# Fitting a minibinder to a Streptomyces peptidoglycan-binding domain

Target, from a peptidoglycan-binding domain-containing protein: MKRRLAALGMTVASIGALIGFAPAAGAADGPCTNSKKVQAGGYDVWVPATAGGSINCVLRQGDPYPSAIGSLQTALRFCNGHNSLSSDGHYGPLTASAVRLTQEFARIPVDGVYGPQTRAAMFWVVNDSSRTLCVKF

Starting binder, 85 residues: SMTLEEFAKELRKLLAEYRGKTSLTEEDKKEVKKLVRRYVESQGGTSDVSIFNQMMEILYKLSREVGAIAVAQDIMDIMGEVNEE

The two are predicted to dock like this:
């Protein structure tokens, strides 16, 4: 009787599923439904945020959040080299492409989905009474 | 004074030297910062959002053309430093 118990073989089957999945950055606090004014290095900037005020949120193609998307697009347009991007509040293919390019040059995951890593890699528009500049936070 | 074309030409030369690097040395960063300052000063001595965005757009284009994307973030950070001066 030499049936090795394939016993071990069963163990193998149990599991490949888990290995093929890297957790997404599960730290996000849900969709960015709003735009919020925050301080970044002593400057006021408008940034996507949740209804509860968290800036650790996500936006993706097709999301119905014009205010949040508009603040993202304004930053992409004026501070991240995407001059021709419209700030129309609609996360379409052009906005996704701009996010992917930003992610590629920041060397973070390139998925076209705005999230906390992309926020931190981007420059954001400041309009101070004495200066207009682009800041990272 | 330096035109955008001259800035782009100089930036392309630096990027070509950086092919294969994953990050810039401190000496590399000083060279980049010198170039960025020279351009910003030639444009009026203040980096505003339009000058910053123009440099960002050129950096994206040239980094991709030259094959030096891996150092682009270091260069963007230097542009941000000069912008805040």
């Amino acid at each position: 009787m030499k049936r090795r118990l394939a016993a071990l073989g069963m163990t193998v089957a149990s599991i490949g599923a888990l290995i093929g999945f890297a957790p997404a950055a599960g730290a996000a606090d849900g969709p960015c439904t709003n735009s919020k004014k925050v301080q970044a290095g002593g400057y006021d900037v408008w940034v996507p945020a949740t209804a509860g005020g968290s800036i650790n949120c996500v936006l993706r193609q097709g999301d119905p959040y014009p205010s949040a998307i508009g603040s993202l697009q304004t930053a992409l347009r004026f501070c991240n080299g995407h001059n021709s991007l419209s700030s129309d509040g609609h996360y379409g293919p052009l906005t996704a492409s701009a996010v992917r390019l930003t992610q590629e040059f920041a060397r973070i995951p390139v998925d076209g989905v705005y999230g906390p890593q992309t926020r931190a890699a981007m420059f954001w528009v400041v309009n101070d009474s004495s200066r207009t500049l682009c800041v990272k936070f | 004074s330096m035109t955008l074309e001259e800035f782009a030409k100089e930036l392309r030369k630096l990027l070509a030297e950086y092919r294969g690097k994953t990050s810039l040395t401190e000496e590399d960063k000083k060279e980049v910062k010198k170039l960025v300052r020279r351009y910003v000063e030639s444009q009026g001595g203040t980096s505003d959002v339009s000058i910053f965005n123009q440099m960002m757009e050129i950096l994206y284009k040239l980094s991709r053309e030259v094959g030096a994307i891996a150092v682009a973030q270091d260069i963007m950070d230097i542009m941000g430093e000069v912008n805040e001066e």

The binder's helices 3 and 4 rest against a hydrophobic patch of the target that includes Phe78, Phe105, Phe123, Leu133 and Cys134. Around it lie the target's Asn80–Asn83 loop and its charged Glu104, Arg107, Arg131 and Lys136.

Nothing here is measured in a laboratory: all structures and outcomes are computed. Each candidate is compared with the parent, the best design so far.

## Candidate 1

Q: Binder Val49 packs against target Thr132, Leu133 and Cys134, while binder Glu57 touches target Gly81 and hydrogen-bonds to target Asn83. What does V49Y + E57G do?

A: It is predicted to destabilize the complex, so the parent stays. Tyr49 reaches target Phe78 but leaves Cys134, and Gly57 gives up the hydrogen bond. A bulkier ring or a helix loosened by glycine could be responsible.

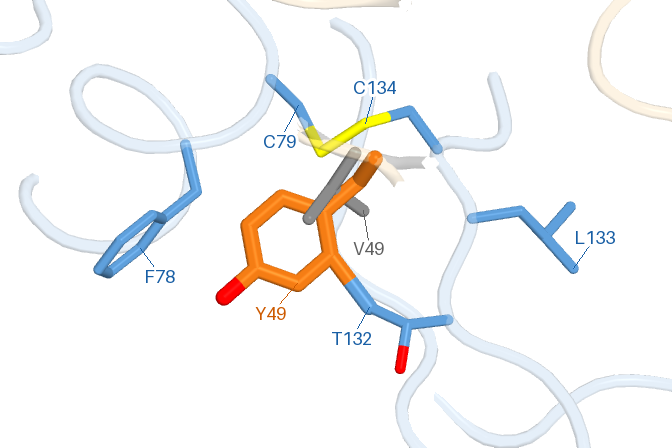
V49Y beside target Phe78, Thr132, Leu133 and Cys134, with the old side chain gray, the new one orange and the target blue. The close-ups each come from a single predicted structure, whose polar contacts are dashed; the discussion ignores those that don't recur across predictions.

## Candidate 2

Q: Binder Phe52 sits against target Cys79, Phe123 and Cys134, and binder Ile69 against target Phe105. How does F52D + I69L fare?

A: Strong destabilization is predicted, and no reliable binding arrangement emerges. Putting a charge into a hydrophobic patch seems likelier to hurt than the mild leucine swap, though the two are not separated.

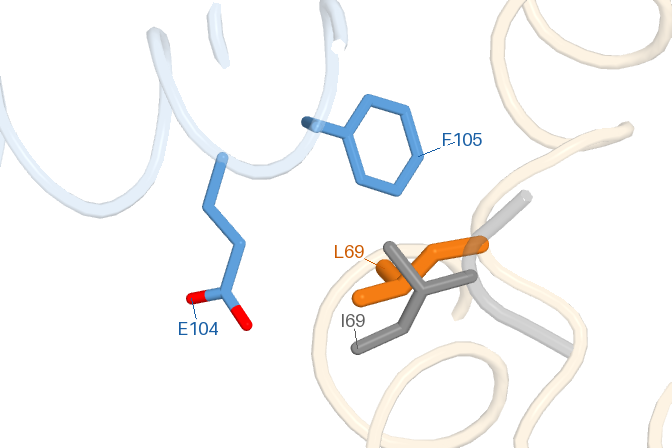
I69L near target Glu104 and Phe105.

## Candidate 3

Q: Binder Asp48 only grazes target Thr132. Binder Asn83 touches target Leu133 and hydrogen-bonds with Arg131 and Cys134. What follows from D48E + N83V?

A: The pair is predicted to stabilize the complex and becomes the parent. The longer Glu48 forms a salt bridge with target Arg131 and packs against Leu133, while Val83 keeps only its backbone bond to Arg131. The added reach may help, but neither mutation can take sole credit.

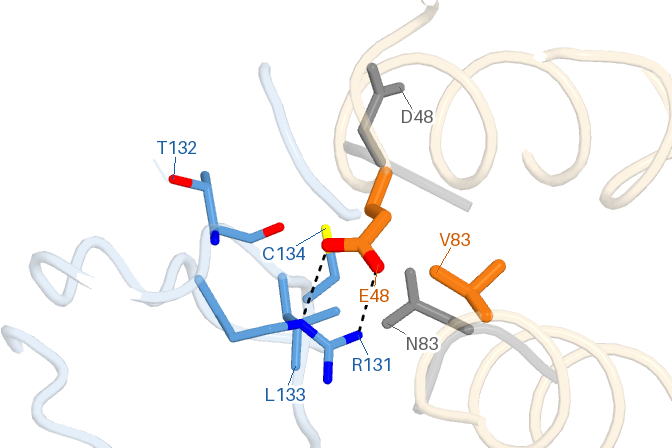
D48E + N83V along target Arg131 to Cys134.

## Candidate 4

Q: Binder Phe52 contacts target Cys79, Phe123 and Cys134. Binder Tyr60 hydrogen-bonds to target Asn80 and packs against it, Leu101 and Phe105. What about F52I + Y60L?

A: This is predicted to destabilize the complex severely, leaving its geometry uncertain. Both replacements are hydrophobic, so size and shape probably matter too.

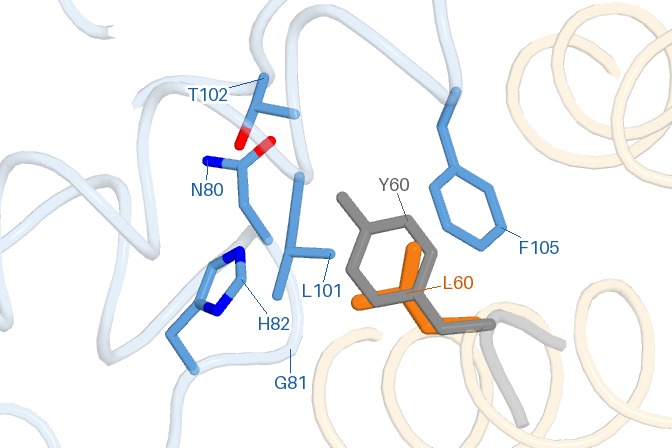
Y60L near target Asn80, Leu101 and Phe105.

## Candidate 5

Q: Binder Glu48 pairs with target Arg131, and binder Val49 now touches target Phe78 as well as Thr132 to Cys134. Where does E48M + V49Y lead?

A: The complex is predicted to be destabilized. Tyr49 adds contacts with target Cys79, Val125 and Val126, but Met48 cannot form the salt bridge, and binder Asn53 loses hydrogen bonds to the target's Cys79 and Asn80 backbone. The Cys79 bond also disappears in candidate 1, suggesting that tyrosine disturbs its neighbor.

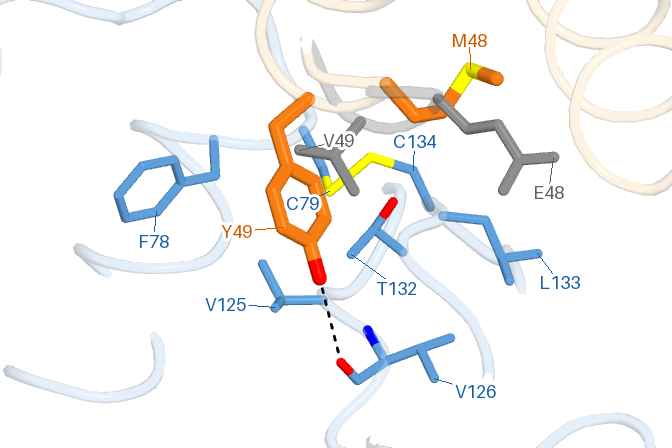
E48M + V49Y near target Phe78, Val125, Val126 and Thr132.

## Candidate 6

Q: Binder Glu48 contacts target Arg131 and Leu133, and binder Met56 rests on target Asn80. What is the effect of E48D + M56I?

A: Predicted stability hardly moves, and the parent is kept. Asp48 loses the salt bridge, while Ile56 touches target Asn80 and Gly81. Either the bridge is worth little or isoleucine offsets its loss.

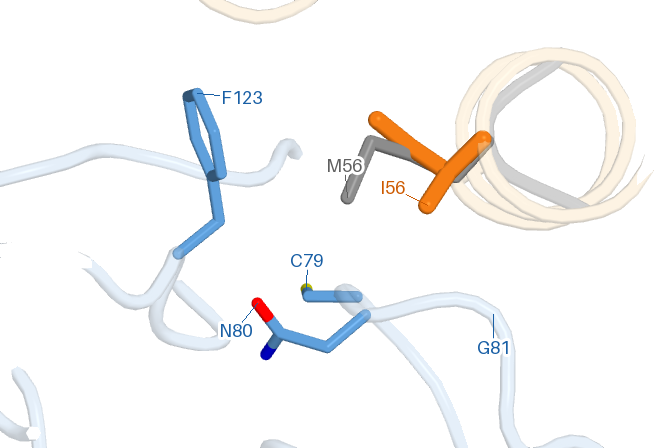
M56I beside target Asn80 and Gly81.

## Candidate 7

Q: Binder Glu57 hydrogen-bonds to target Asn83, and binder Tyr60 engages target Asn80, Leu101 and Phe105. How does E57S + Y60M compare?

A: It is predicted to leave stability about the same. Ser57 makes little contact, and Met60 retains only target Phe105. The lost hydrogen bonds appear dispensable, although extra packing by binder Thr22 and Met56 may compensate.

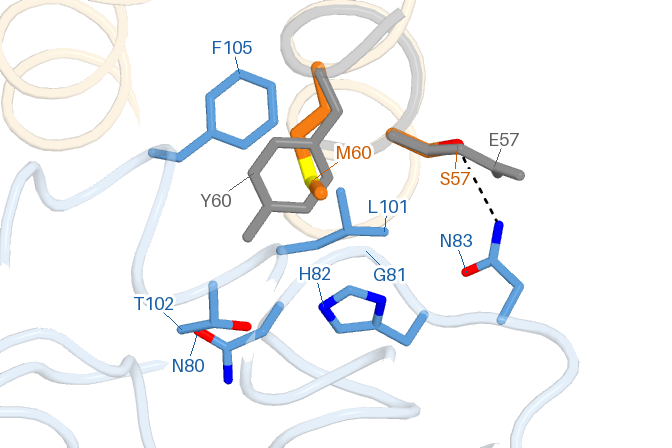
E57S + Y60M near target Asn80, Asn83 and Phe105.

## Candidate 8

Q: Binder Val49 spans target Phe78 and Thr132 to Cys134, and the backbone of binder Val83 bonds to target Arg131. What happens with V49A + V83N?

A: The prediction is a destabilized complex. Ala49 no longer reaches target Phe78 or Cys134, and the salt bridge from binder Arg64 to target Glu104 is lost. Binder Asn83 regains its bond to target Cys134, but that apparently cannot make up for the losses.

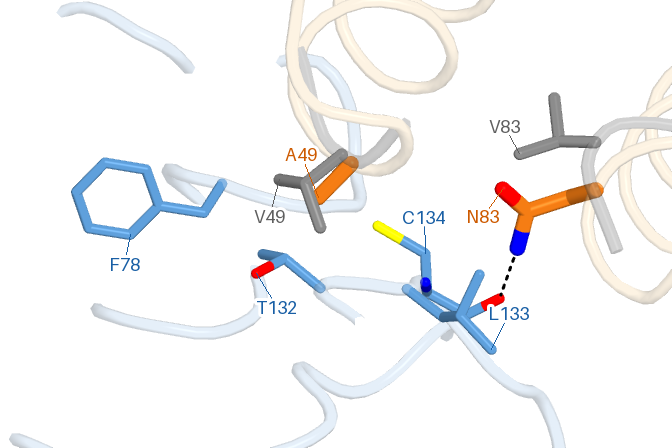
V49A + V83N near target Phe78 and Thr132 to Cys134.

## Candidate 9

Q: Binder Met56 leans on target Asn80, and binder Glu57 hydrogen-bonds to target Asn83. What does M56V + E57R bring?

A: Predicted to stabilize the complex, it becomes the parent. Val56 keeps target Asn80, and Arg57 lies along target Gly81 and Asn83. Binder Arg64 gains packing on target Phe105, while binder Tyr60 leaves Asn80. A better fit around the loop is possible, but these contacts do not clearly explain the gain.

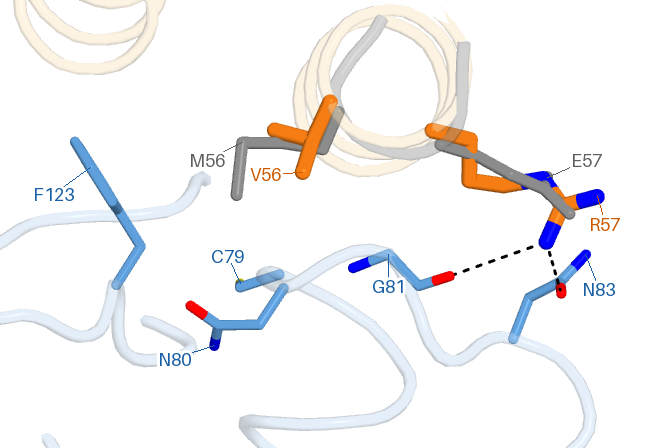
M56V + E57R against target Asn80, Gly81 and Asn83.

## Candidate 10

Q: Binder Gln73 touches target Ala106 and bonds to the Ala121 backbone. Binder Glu84 touches target Leu133 and bonds through its backbone to Arg131. What comes of Q73K + E84A?

A: No clear change in stability is predicted, so the parent remains. Lys73 loses the hydrogen bond and sits near the like charge of target Lys136, seemingly at little cost. Ala84 preserves the glutamate's contacts.

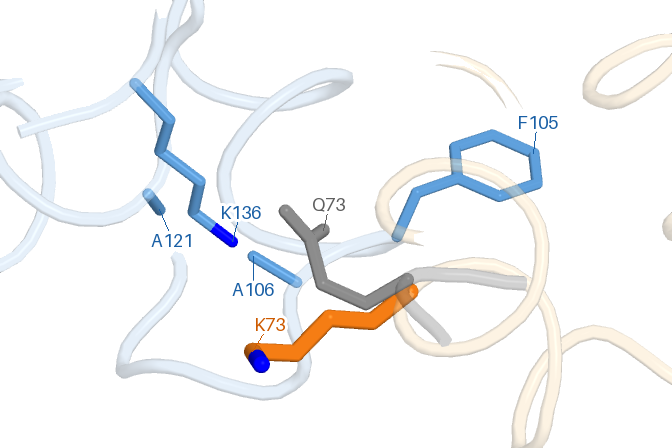
Q73K near target Ala106, Ala121 and Lys136.

## Candidate 11

Q: Binder Tyr60 packs against target Phe105, and binder Met76 against target Phe123. How does Y60R + M76E turn out?

A: It is predicted to destabilize the complex greatly, with no dependable placement of the binder. Burying glutamate against an aromatic ring is a plausible cause, though this pair alone cannot show it.

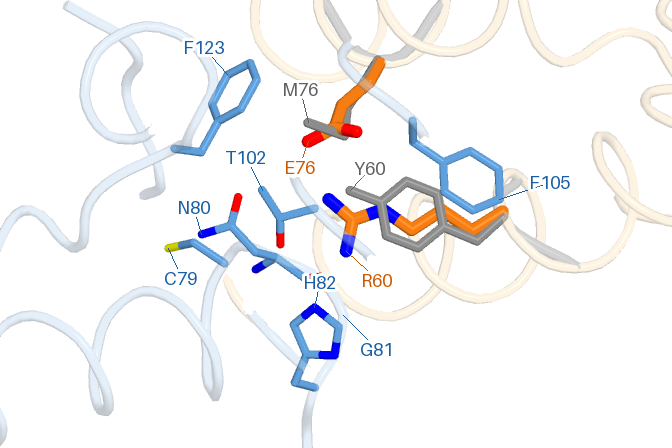
Y60R + M76E laid onto the parent's pose, near target Asn80, Phe105 and Phe123.

## Candidate 12

Q: Binder Ala70 touches target Arg107 and bonds to it through the backbone, while binder Met76 meets target Phe123. What does A70T + M76F do?

A: A large destabilization is predicted. Thr70 keeps its contacts, and Phe76 touches both target Phe105 and Phe123, while binder Arg64 slips off Phe105. The contacts give no obvious explanation, though a rigid ring may crowd a space that suits flexible methionine.

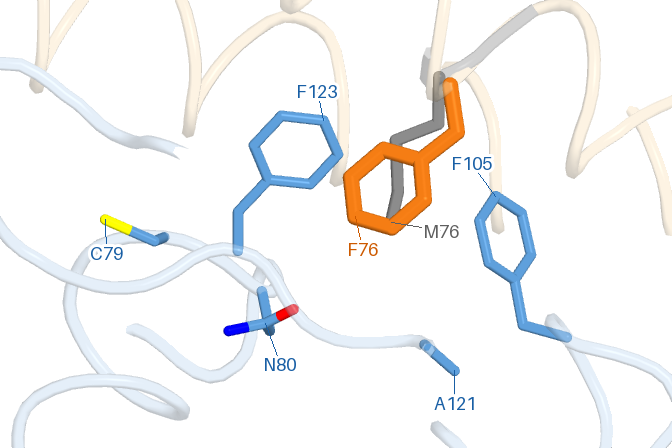
M76F near target Phe105 and Phe123.

## Candidate 13

Q: Binder Glu48 forms a salt bridge with target Arg131, and binder Tyr60 rests on target Phe105. What about E48V + Y60N?

A: These mutations are predicted to destabilize the complex sharply. Val48 makes only faint contact. Asn60 still touches target Phe105, but binder Ile69 no longer does. Since candidate 6 tolerates losing the bridge, a short polar side chain beside Phe105 may be the larger problem.

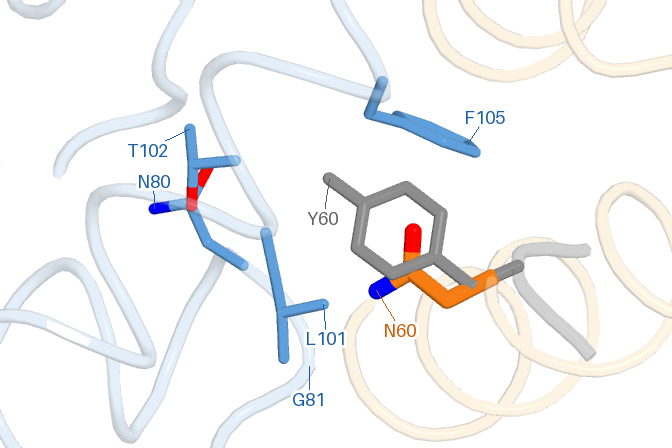
Y60N near target Asn80, Leu101 and Phe105.

## Candidate 14

Q: Binder Arg64 pairs with target Glu104 and packs against Phe105, while binder Ala70 contacts target Arg107. What results from R64T + A70W?

A: Destabilization is predicted. Trp70 preserves the Arg107 contacts, but Thr64 loses the salt bridge and scarcely reaches Phe105. That loss is the likelier cause, although tryptophan's bulk may contribute.

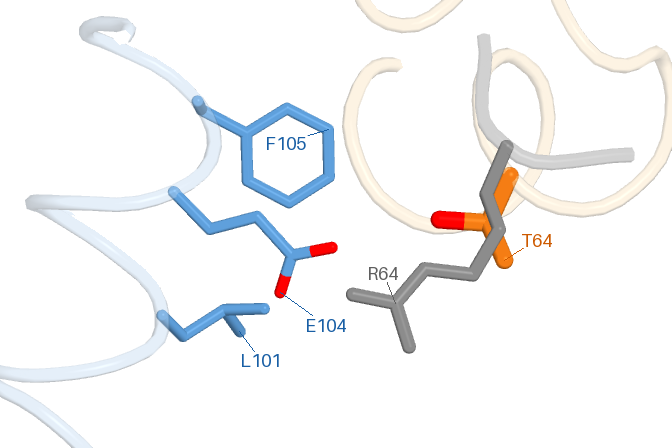
R64T near target Glu104 and Phe105.

## Candidate 15

Q: Binder Lys9, in helix 1, has no consistent target contact, and binder Tyr60 touches target Phe105. How does K9R + Y60R fare?

A: Stability is predicted to hold about level, and the parent stays. Arg9 also lacks steady contact. Arg60 keeps target Phe105 and hydrogen-bonds to Asn80 and His82, its long chain probably standing in for the ring. This points to M76E as the main trouble in candidate 11.

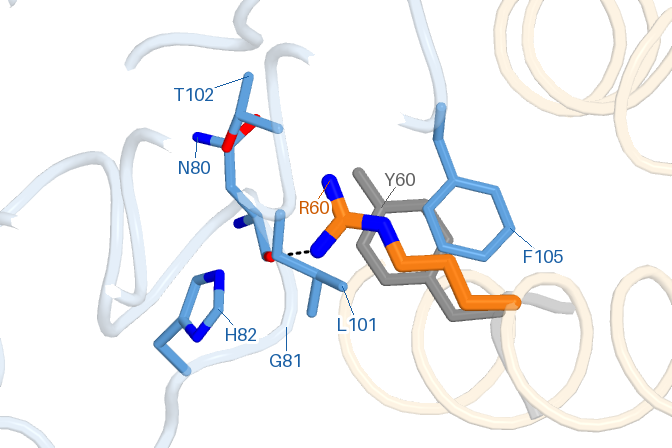
Y60R near target Asn80, His82 and Phe105.

## Candidate 16

Q: Binder Glu84 contacts target Arg131 and Leu133, and binder Glu85 just brushes Arg131. What is the effect of E84L + E85D?

A: The complex is predicted to be neither stabilized nor destabilized appreciably. The contacts persist, probably because the hydrogen bond at binder position 84 uses the backbone.

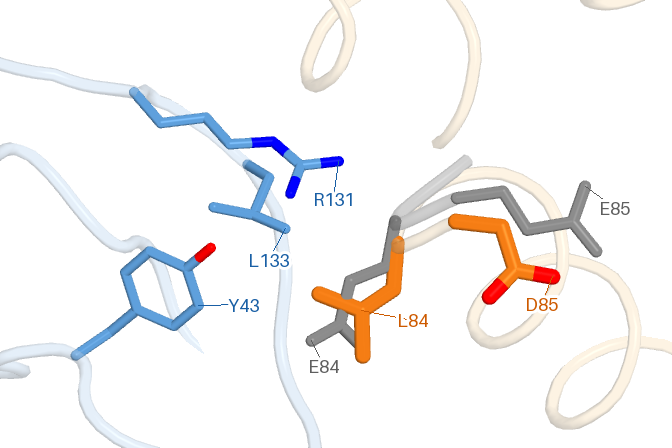
E84L + E85D near target Tyr43, Arg131 and Leu133.

## The resulting design

Candidate 9 is the best overall, carrying D48E + M56V + E57R + N83V. It is predicted to form a far more stable complex than the starting binder, with a confidently modelled interface.

Final sequence: SMTLEEFAKELRKLLAEYRGKTSLTEEDKKEVKKLVRRYVESQGGTSEVSIFNQMVRILYKLSREVGAIAVAQDIMDIMGEVVEE

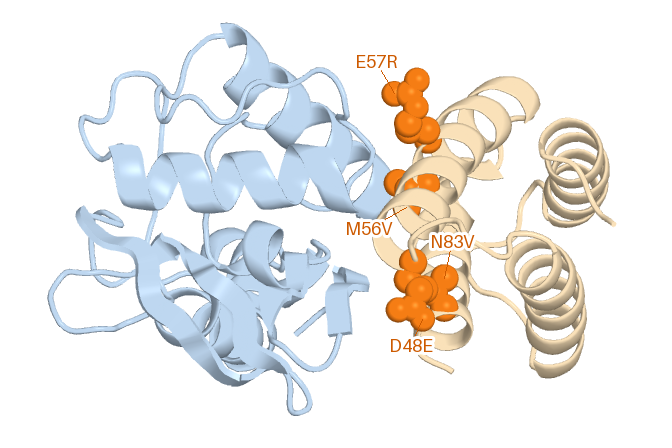
The final complex, with the target pale blue, the binder pale orange and the mutated side chains as orange spheres.

## What this target wants

Because mutations come in pairs, preferences at single positions are inferences. On the target's hydrophobic patch, the predictions favor binder Phe52 and Met76 against Phe123, and a medium-sized Val49 near Phe78 and Cys134. Binder position 60 seems to need a long or aromatic side chain against target Phe105: tyrosine, methionine or arginine.

At the rim, they favor binder Arg64 opposite target Glu104, Val56 with Arg57 along the target's Asn80 loop, and Glu48 with Val83 near target Arg131. Binder Asn53, never mutated, hydrogen-bonds to the target backbone and looks worth keeping, whereas positions 84 and 85 appear permissive.

The predictions argue against acidic residues at binder positions 52 and 76, isoleucine at 52, phenylalanine at 76, tyrosine or alanine at 49, asparagine at 60 and a short side chain at 64.